# A nanobody against ribosomal protein bS6

The target was bS6 from Bacillota, a protein of the small ribosomal subunit. The site comprised a helix face, the loop following it, and nearby residues from strands and another helix.

Target sequence: MRAYETMLVLKADLEEAARDAAIEKYEGVVAKEGGTVLPTTKLGKRRLAYEINKNREGFYALLNFEANTTTPAELERLLKIDENVLRYLTTVKEQ

Starting nanobody: QLQLVESGGGLVQAGGSMRLSCAASGFSGSILMGWHRQAPGKQRELVAKIYTRGAEYDDSVKGRFTISRDNTKNTVYLQMNSLKVEDTAVYYCAAYVIEDDLLHRYWGQGTQVTVSS

Predicted complex (target, then binder):
Amino acid sequence: MRAYETMLVLKADLEEAARDAAIEKYEGVVAKEGGTVLPTTKLGKRRLAYEINKNREGFYALLNFEANTTTPAELERLLKIDENVLRYLTTVKEQ
Amino acid sequence: QLQLVESGGGLVQAGGSMRLSCAASGFSGSILMGWHRQAPGKQRELVAKIYTRGAEYDDSVKGRFTISRDNTKNTVYLQMNSLKVEDTAVYYCAAYVIEDDLLHRYWGQGTQVTVSS
Repeated sequence: MRAYETMLVLKADLEEAARDAAIEKYEGVVAKEGGTVLPTTKLGKRRLAYEINKNREGFYALLNFEANTTTPAELERLLKIDENVLRYLTTVKEQ
Repeated sequence: QLQLVESGGGLVQAGGSMRLSCAASGFSGSILMGWHRQAPGKQRELVAKIYTRGAEYDDSVKGRFTISRDNTKNTVYLQMNSLKVEDTAVYYCAAYVIEDDLLHRYWGQGTQVTVSS
């Protein structure tokens, strides 16, 4: 088990319920894979450094979890096909 | 099949306490769970969500409500203290499950909580 952090950037025009559902999906993926899910840090709307799919803002959230090394790949498989996700990055946290 | 059964609701005086329970059955592995509520004429809103480690609360209930889980009984609890008339609502247990790469939210039937002044 290692500690990971996944930054999600969601379309800023999503309603709060849709943003929460998107976050809950990825929290659920970690749980389904047997990971330990901690509360997600919602950073809020921020301007993007450059336009992504005609979006100049994104809603930033940090997923915090502990999982085996296969879980980040499963998250990214789903993140890359999600129309509501503008960008994502998973990093290993130092212990 | 995943089923959620709430219990513990009823009538309570303002300032009082109440504990809701939600028994989950028909699931395998870890699932994320929470409590929502719906006041008359309002949309259903999140009250508390429990993670594998840690919890999230709506600002209106922080410090008054505590969500907890007993994994040996597959049961989630909502301890409600210092209840206010504004807490009057139907309380729903929710489970968040990934099936076929899709998020599904499962709901219980709801339990009425009425806080009298």

All structures and binding outcomes here were predicted by computer, not measured. Numbering runs sequentially along each chain, without an antibody scheme, and "the template" means the best design at the time.

## CDR3 and the helix face

Round 1 introduced Y96V and I98V into CDR3, which improved predicted binding. Tyr96 had rested against target Glu24, which Val96 only grazed. Ile98 had covered target Lys25, Gly28, Val29 and Lys32, and Val98 kept all but Lys32. Smaller side chains may have let the loop settle more comfortably against the helix, though this round could not credit either alone. Both entered the template.

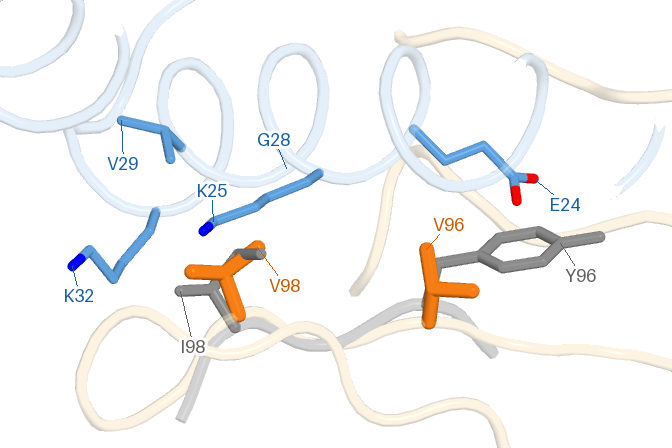
Y96V and I98V beside target Glu24, Lys25, Gly28, Val29 and Lys32, with old side chains gray, new ones orange and target residues blue. The close-ups each come from a single predicted structure, whose polar contacts are dashed; the text goes by what most predictions agree on, which may be fewer bonds.

## CDR2 and CDR3 across loop and helix

In round 2 the binder was changed by Y51L and L103H, and severe impairment of predicted binding followed. Tyr51 in CDR2 had hydrogen-bonded to target Glu27 and lain across Val37, Leu38 and Pro39. Leu103 in CDR3 had touched target Ala21, Glu24 and Lys25. The variant could not be placed reliably, so the lost ring, the more polar histidine or both could have been responsible.

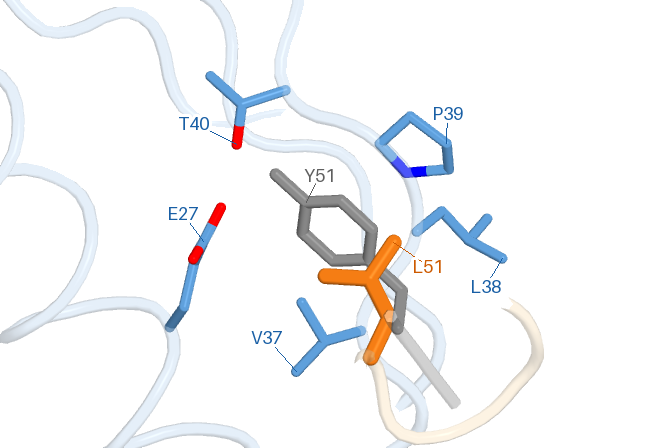
Y51L beside target Glu27, Val37, Leu38, Pro39 and Thr40.

Round 3 set R53Y against the template, with a large predicted advantage to the template. Arg53 in CDR2 had lain along target Thr36 and Leu38, paired its backbone with Val37 and formed a salt bridge with Glu66. The variant's binding position was uncertain. Tyrosine lacks the positive charge, and its rigid ring may also have fitted poorly where a flexible chain had run.

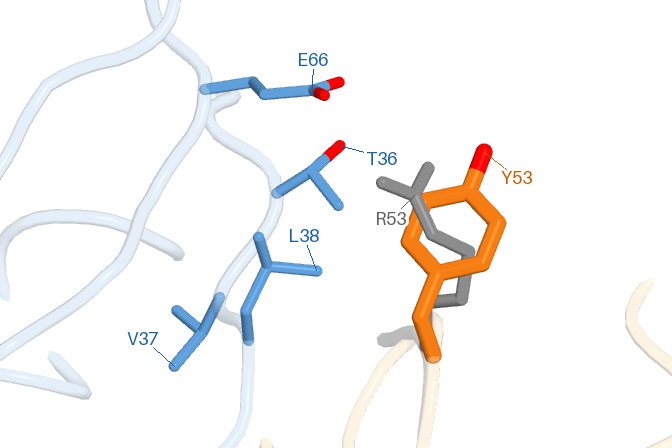
R53Y beside target Thr36, Val37, Leu38 and Glu66.

Introduced in round 4, A55I and L103W greatly impaired computed binding. Ala55 in CDR2 had just brushed target Pro39, while Leu103 had fitted against the target helix at Ala21, Glu24 and Lys25. Both replacements added bulk, making crowding plausible, but no dependable complex emerged and their effects could not be separated.

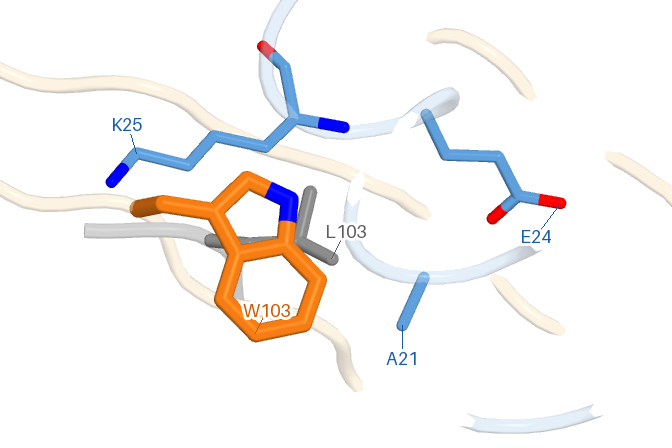
L103W beside target Ala21, Glu24 and Lys25.

Round 5 changed the binder by V98D, and predicted binding fell steeply. Val98 had sat over target Gly28, between Lys25 and Val29. Glycine leaves a shallow hollow on a helix, where aspartate would probably have to shed water with little compensation, despite the lysines nearby. The variant gave no trustworthy arrangement in which to check this.

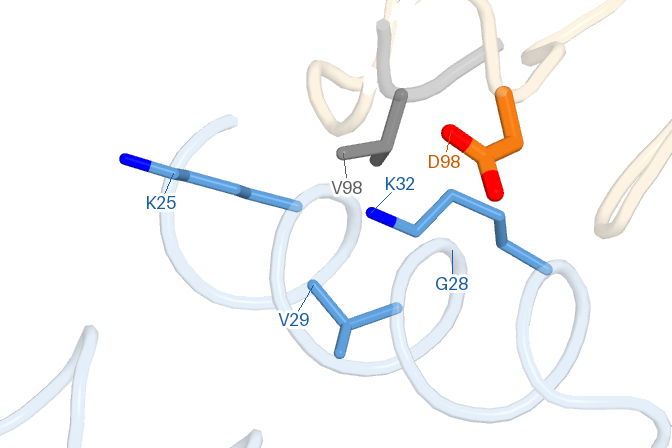
V98D laid onto the template's pose, beside target Lys25, Gly28, Val29 and Lys32.

## Around target Glu27, Gly28 and Val37

Round 6 compared L32Q plus V96I with the template, and the prediction strongly favored the template. Binder Leu32 in CDR1 had leaned on target Glu27, and Val96 had scarcely reached target Glu24. One replacement added polarity and the other size. The new contacts were unresolved, and the pair alone did not show which mattered.

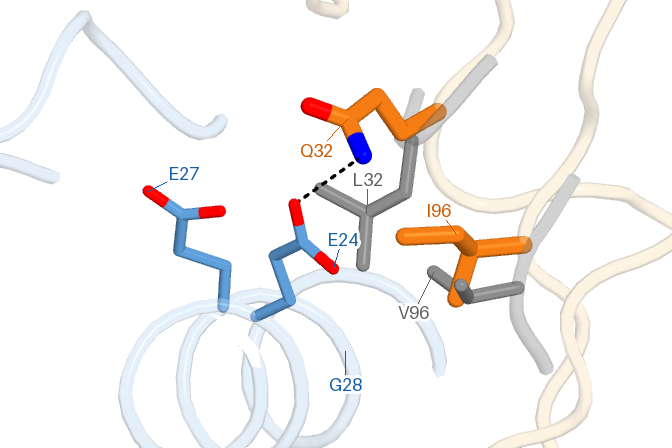
L32Q and V96I beside target Glu24, Glu27 and Gly28.

When introduced in round 7, T52R sharply weakened predicted binding. Thr52 in CDR2 had nestled against target Thr36 and Val37, hydrogen-bonding to the Val37 backbone through both its own backbone and its hydroxyl. The variant found no convincing position. Arginine presumably could not reproduce that short-range bond or fit so close to the target chain.

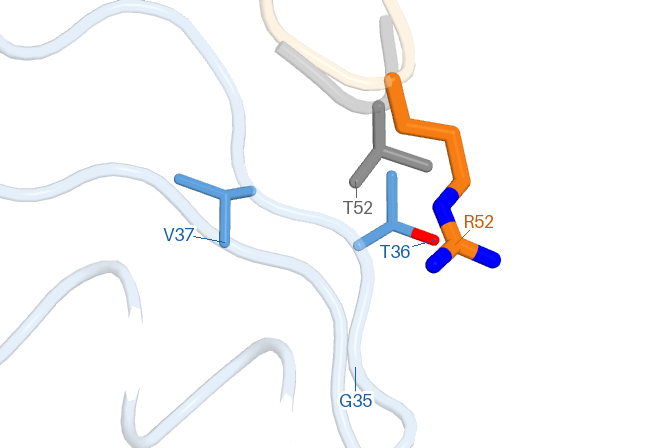
T52R beside target Gly35, Thr36 and Val37.

In round 8 the binder received L32Q alone, and a large loss of predicted binding followed. Leucine's contact with target Glu27 gave way to a complex too uncertain to interpret, suggesting that a polar amide suited this spot poorly. This replacement was enough to account for round 6, leaving the effect of V96I unknown.

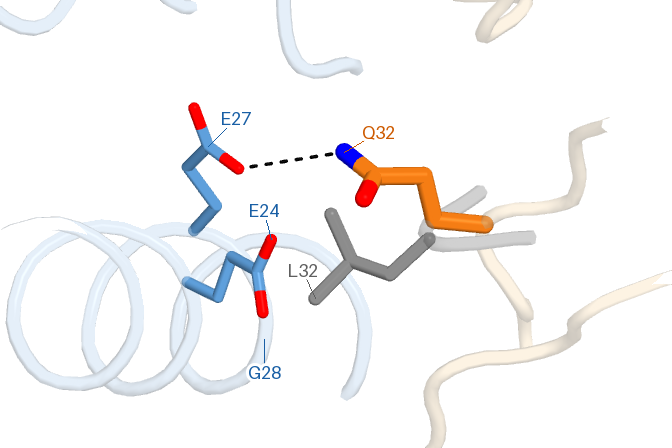
L32Q beside target Glu24, Glu27 and Gly28.

Round 9 matched V98L against the template, which came out far ahead in computed binding. Valine had fitted target Lys25, Gly28 and Val29, whereas the leucine variant could not be positioned with confidence. Both residues are hydrophobic, so shape was the likelier cause: leucine reaches farther and branches farther from the backbone. The template remained the round 1 design.

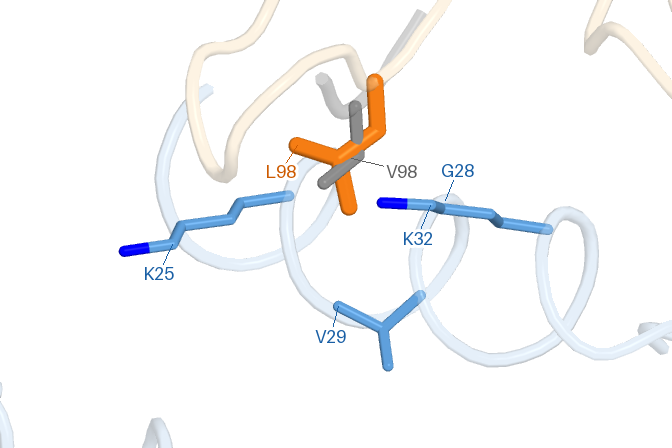
V98L beside target Lys25, Gly28, Val29 and Lys32.

## The two ends of the target loop

Introduced into CDR2 in round 10, E56K improved predicted binding. Glu56 had formed a salt bridge with target Lys42. Lys56 instead lay against target Pro39 and hydrogen-bonded to the Thr40 backbone, while binder Val98 regained contact with target Lys32. Exposed salt bridges often contribute little, so packing plus a bond to a backbone carbonyl may have been the better trade. The replacement was kept.

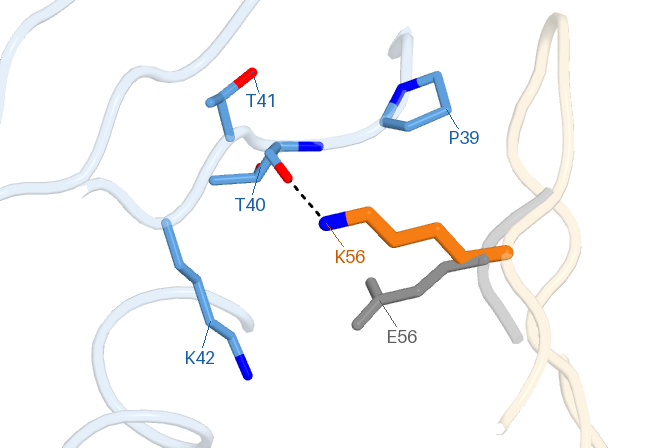
E56K beside target Pro39, Thr40, Thr41 and Lys42.

Round 11 changed CDR1 by S30N, and modelled binding was enhanced. Ser30 had hardly reached target Ala31. Asn30 rested on it and hydrogen-bonded to the backbones of Ala31 and Gly35, where the helix turns into the loop. The longer amide apparently reached groups that serine could not. Binder Val98 lost touch with target Lys32 again, but Asn30 joined the template.

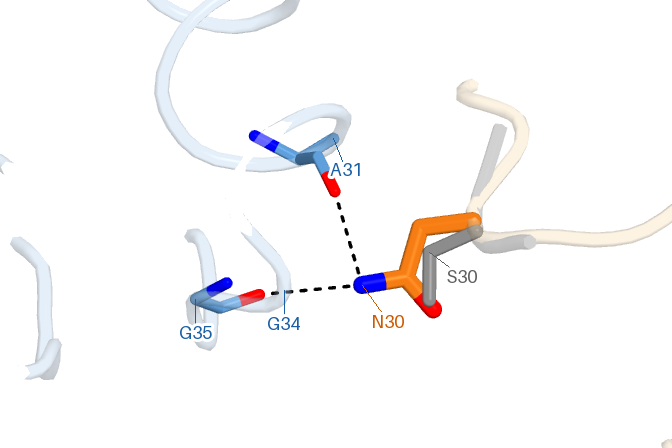
S30N beside target Ala31, Gly34 and Gly35.

## Where helix and loop lie side by side

Round 12 set L32F against the template, with a large predicted advantage to the template. Binder Leu32 by then touched target Glu27, Ala31 and Val37. Phenylalanine kept these and added Gly28, but binder Val98 lost target Val29. The ring may have propped the helix away from CDR3, gaining a local contact at the expense of the overall fit.

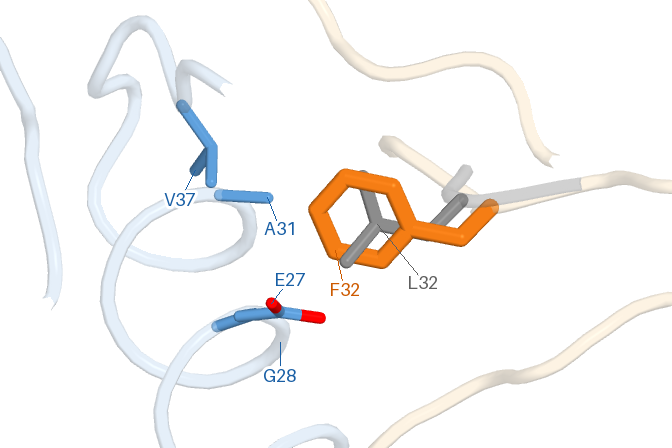
L32F beside target Glu27, Gly28, Ala31 and Val37.

When introduced in round 13, V98T impaired predicted binding and was dropped. Threonine retained valine's contacts with target Gly28 and Val29, but exchanged packing against Lys25 for a hydrogen bond to its backbone. Since the two side chains are similar in shape, the new bond probably failed to repay the cost of burying a hydroxyl.

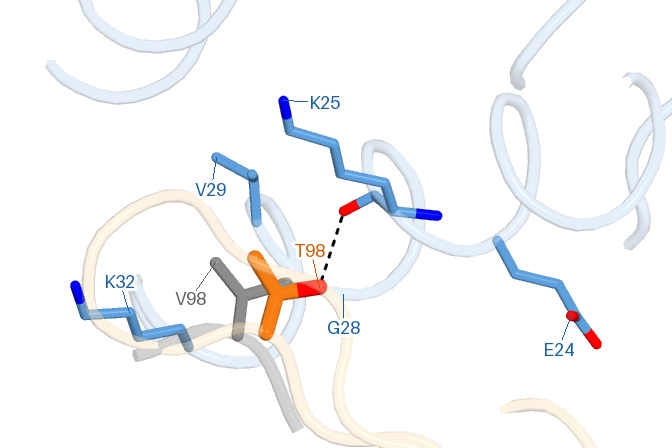
V98T beside target Glu24, Lys25, Gly28, Val29 and Lys32.

In round 14 the binder was changed by R53Q, and computed binding declined. Glutamine preserved the contacts with target Thr36 and Leu38 and the backbone pairing with Val37, but lost the salt bridge to Glu66. That pointed to a useful role for this particular charge pair, and Arg53 stayed.

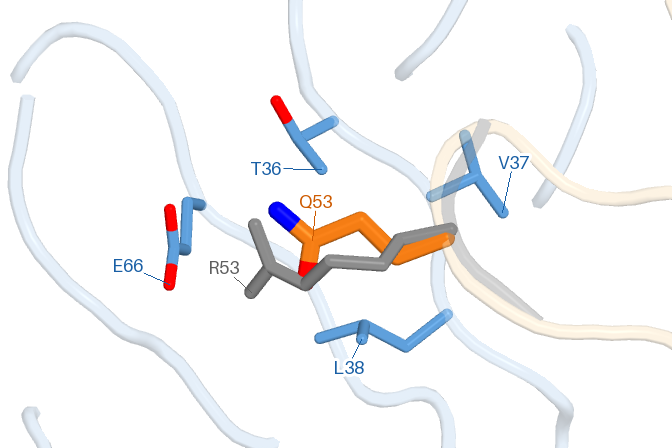
R53Q beside target Thr36, Val37, Leu38 and Glu66.

Round 15 compared L32V with the template, and the predicted advantage went to the variant, which was carried forward. Binder Val32 touched only target Val37, giving up Glu27 and Ala31. Binder Val96 gained packing against target Glu24, while binder Lys49 lost its salt bridge to that residue and Tyr51 lost its hydrogen bond and packing with target Glu27. These contacts did not readily explain the gain, though a smaller hydrophobic residue may have eased the fit.

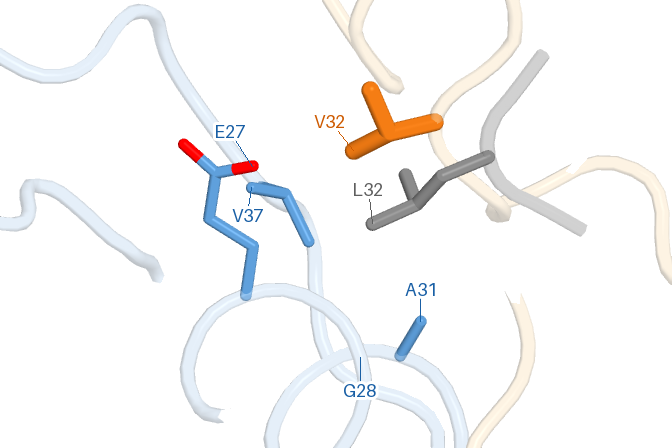
L32V beside target Glu27, Gly28, Ala31 and Val37.

Introduced in round 16, N30G severely impaired predicted binding. Glycine removed the side chain that had rested on target Ala31 and bonded to the Ala31 and Gly35 backbones, and it may also have loosened CDR1. No reliable complex was obtained, consistent with Asn30 acting as an anchor.

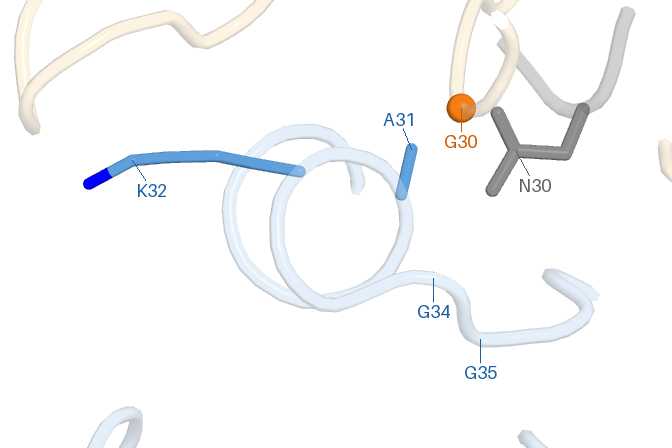
N30G laid onto the template's pose, beside target Ala31, Lys32, Gly34 and Gly35.

Round 17 changed the binder by V98I, restoring the starting residue, and predicted binding dropped sharply. Both side chains touched target Lys25, Gly28, Val29 and Lys32. Elsewhere, binder Lys49 and Tyr51 recovered their polar bonds to target Glu24 and Glu27. However, Asn30 lost its hydrogen bond to target Ala31, Val96 its packing with target Glu24, and Leu103 its contact with target Ala21. The extra carbon seemed to shift the whole binder, and in this background the prediction clearly preferred valine.

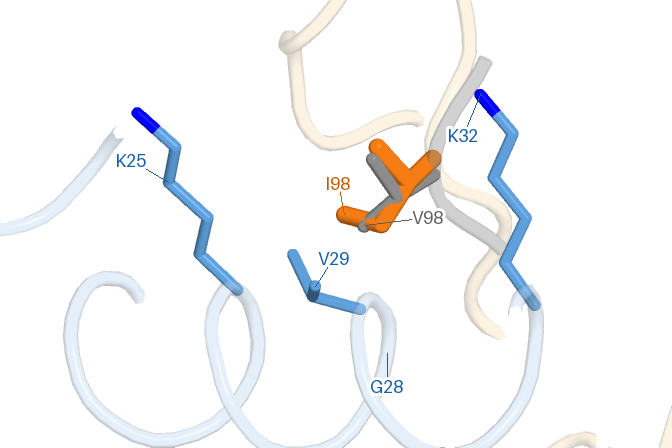
V98I beside target Lys25, Gly28, Val29 and Lys32.

## The whole interface

The best design came from round 15 and carried S30N, L32V, E56K, Y96V and I98V. It was predicted to bind far better than the start, with a confidently modelled interface.

Final sequence: QLQLVESGGGLVQAGGSMRLSCAASGFSGNIVMGWHRQAPGKQRELVAKIYTRGAKYDDSVKGRFTISRDNTKNTVYLQMNSLKVEDTAVYYCAAVVVEDDLLHRYWGQGTQVTVSS

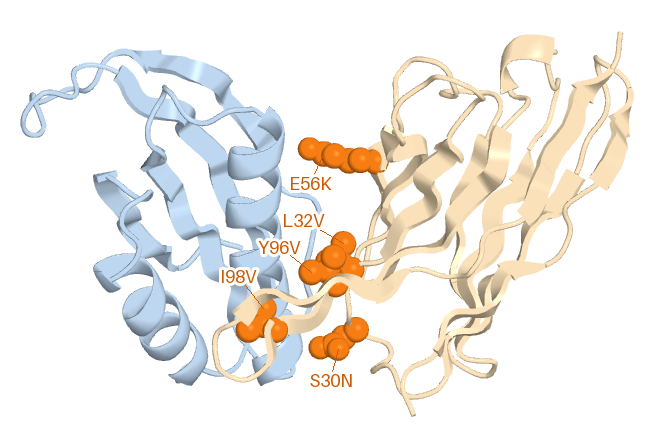
The whole final complex, with the target pale blue, the binder pale orange and side chains differing from the start as orange spheres.

Along the target loop, the predictions favored hydrogen bonds to exposed backbone, supplied by the binder's Asn30 amide, Thr52 hydroxyl and Lys56 amine. They also favored a flexible, positive Arg53 reaching target Glu66.

Around the helix, they favored compact hydrophobic side chains, specifically valine at binder positions 32 and 98. Binder Tyr51, Val96 and Leu103 added packing, although none was changed alone. Binder Lys49, Asp101 and Arg105 made salt bridges to target Glu27, Arg77 and Glu24 respectively, but were never varied.

The predictions argued against larger or polar residues at binder positions 32 and 98, glycine at 30, a long charged residue at 52, and removing the charge at 53. On this surface, a side chain that fitted appeared to matter more than one that touched more residues.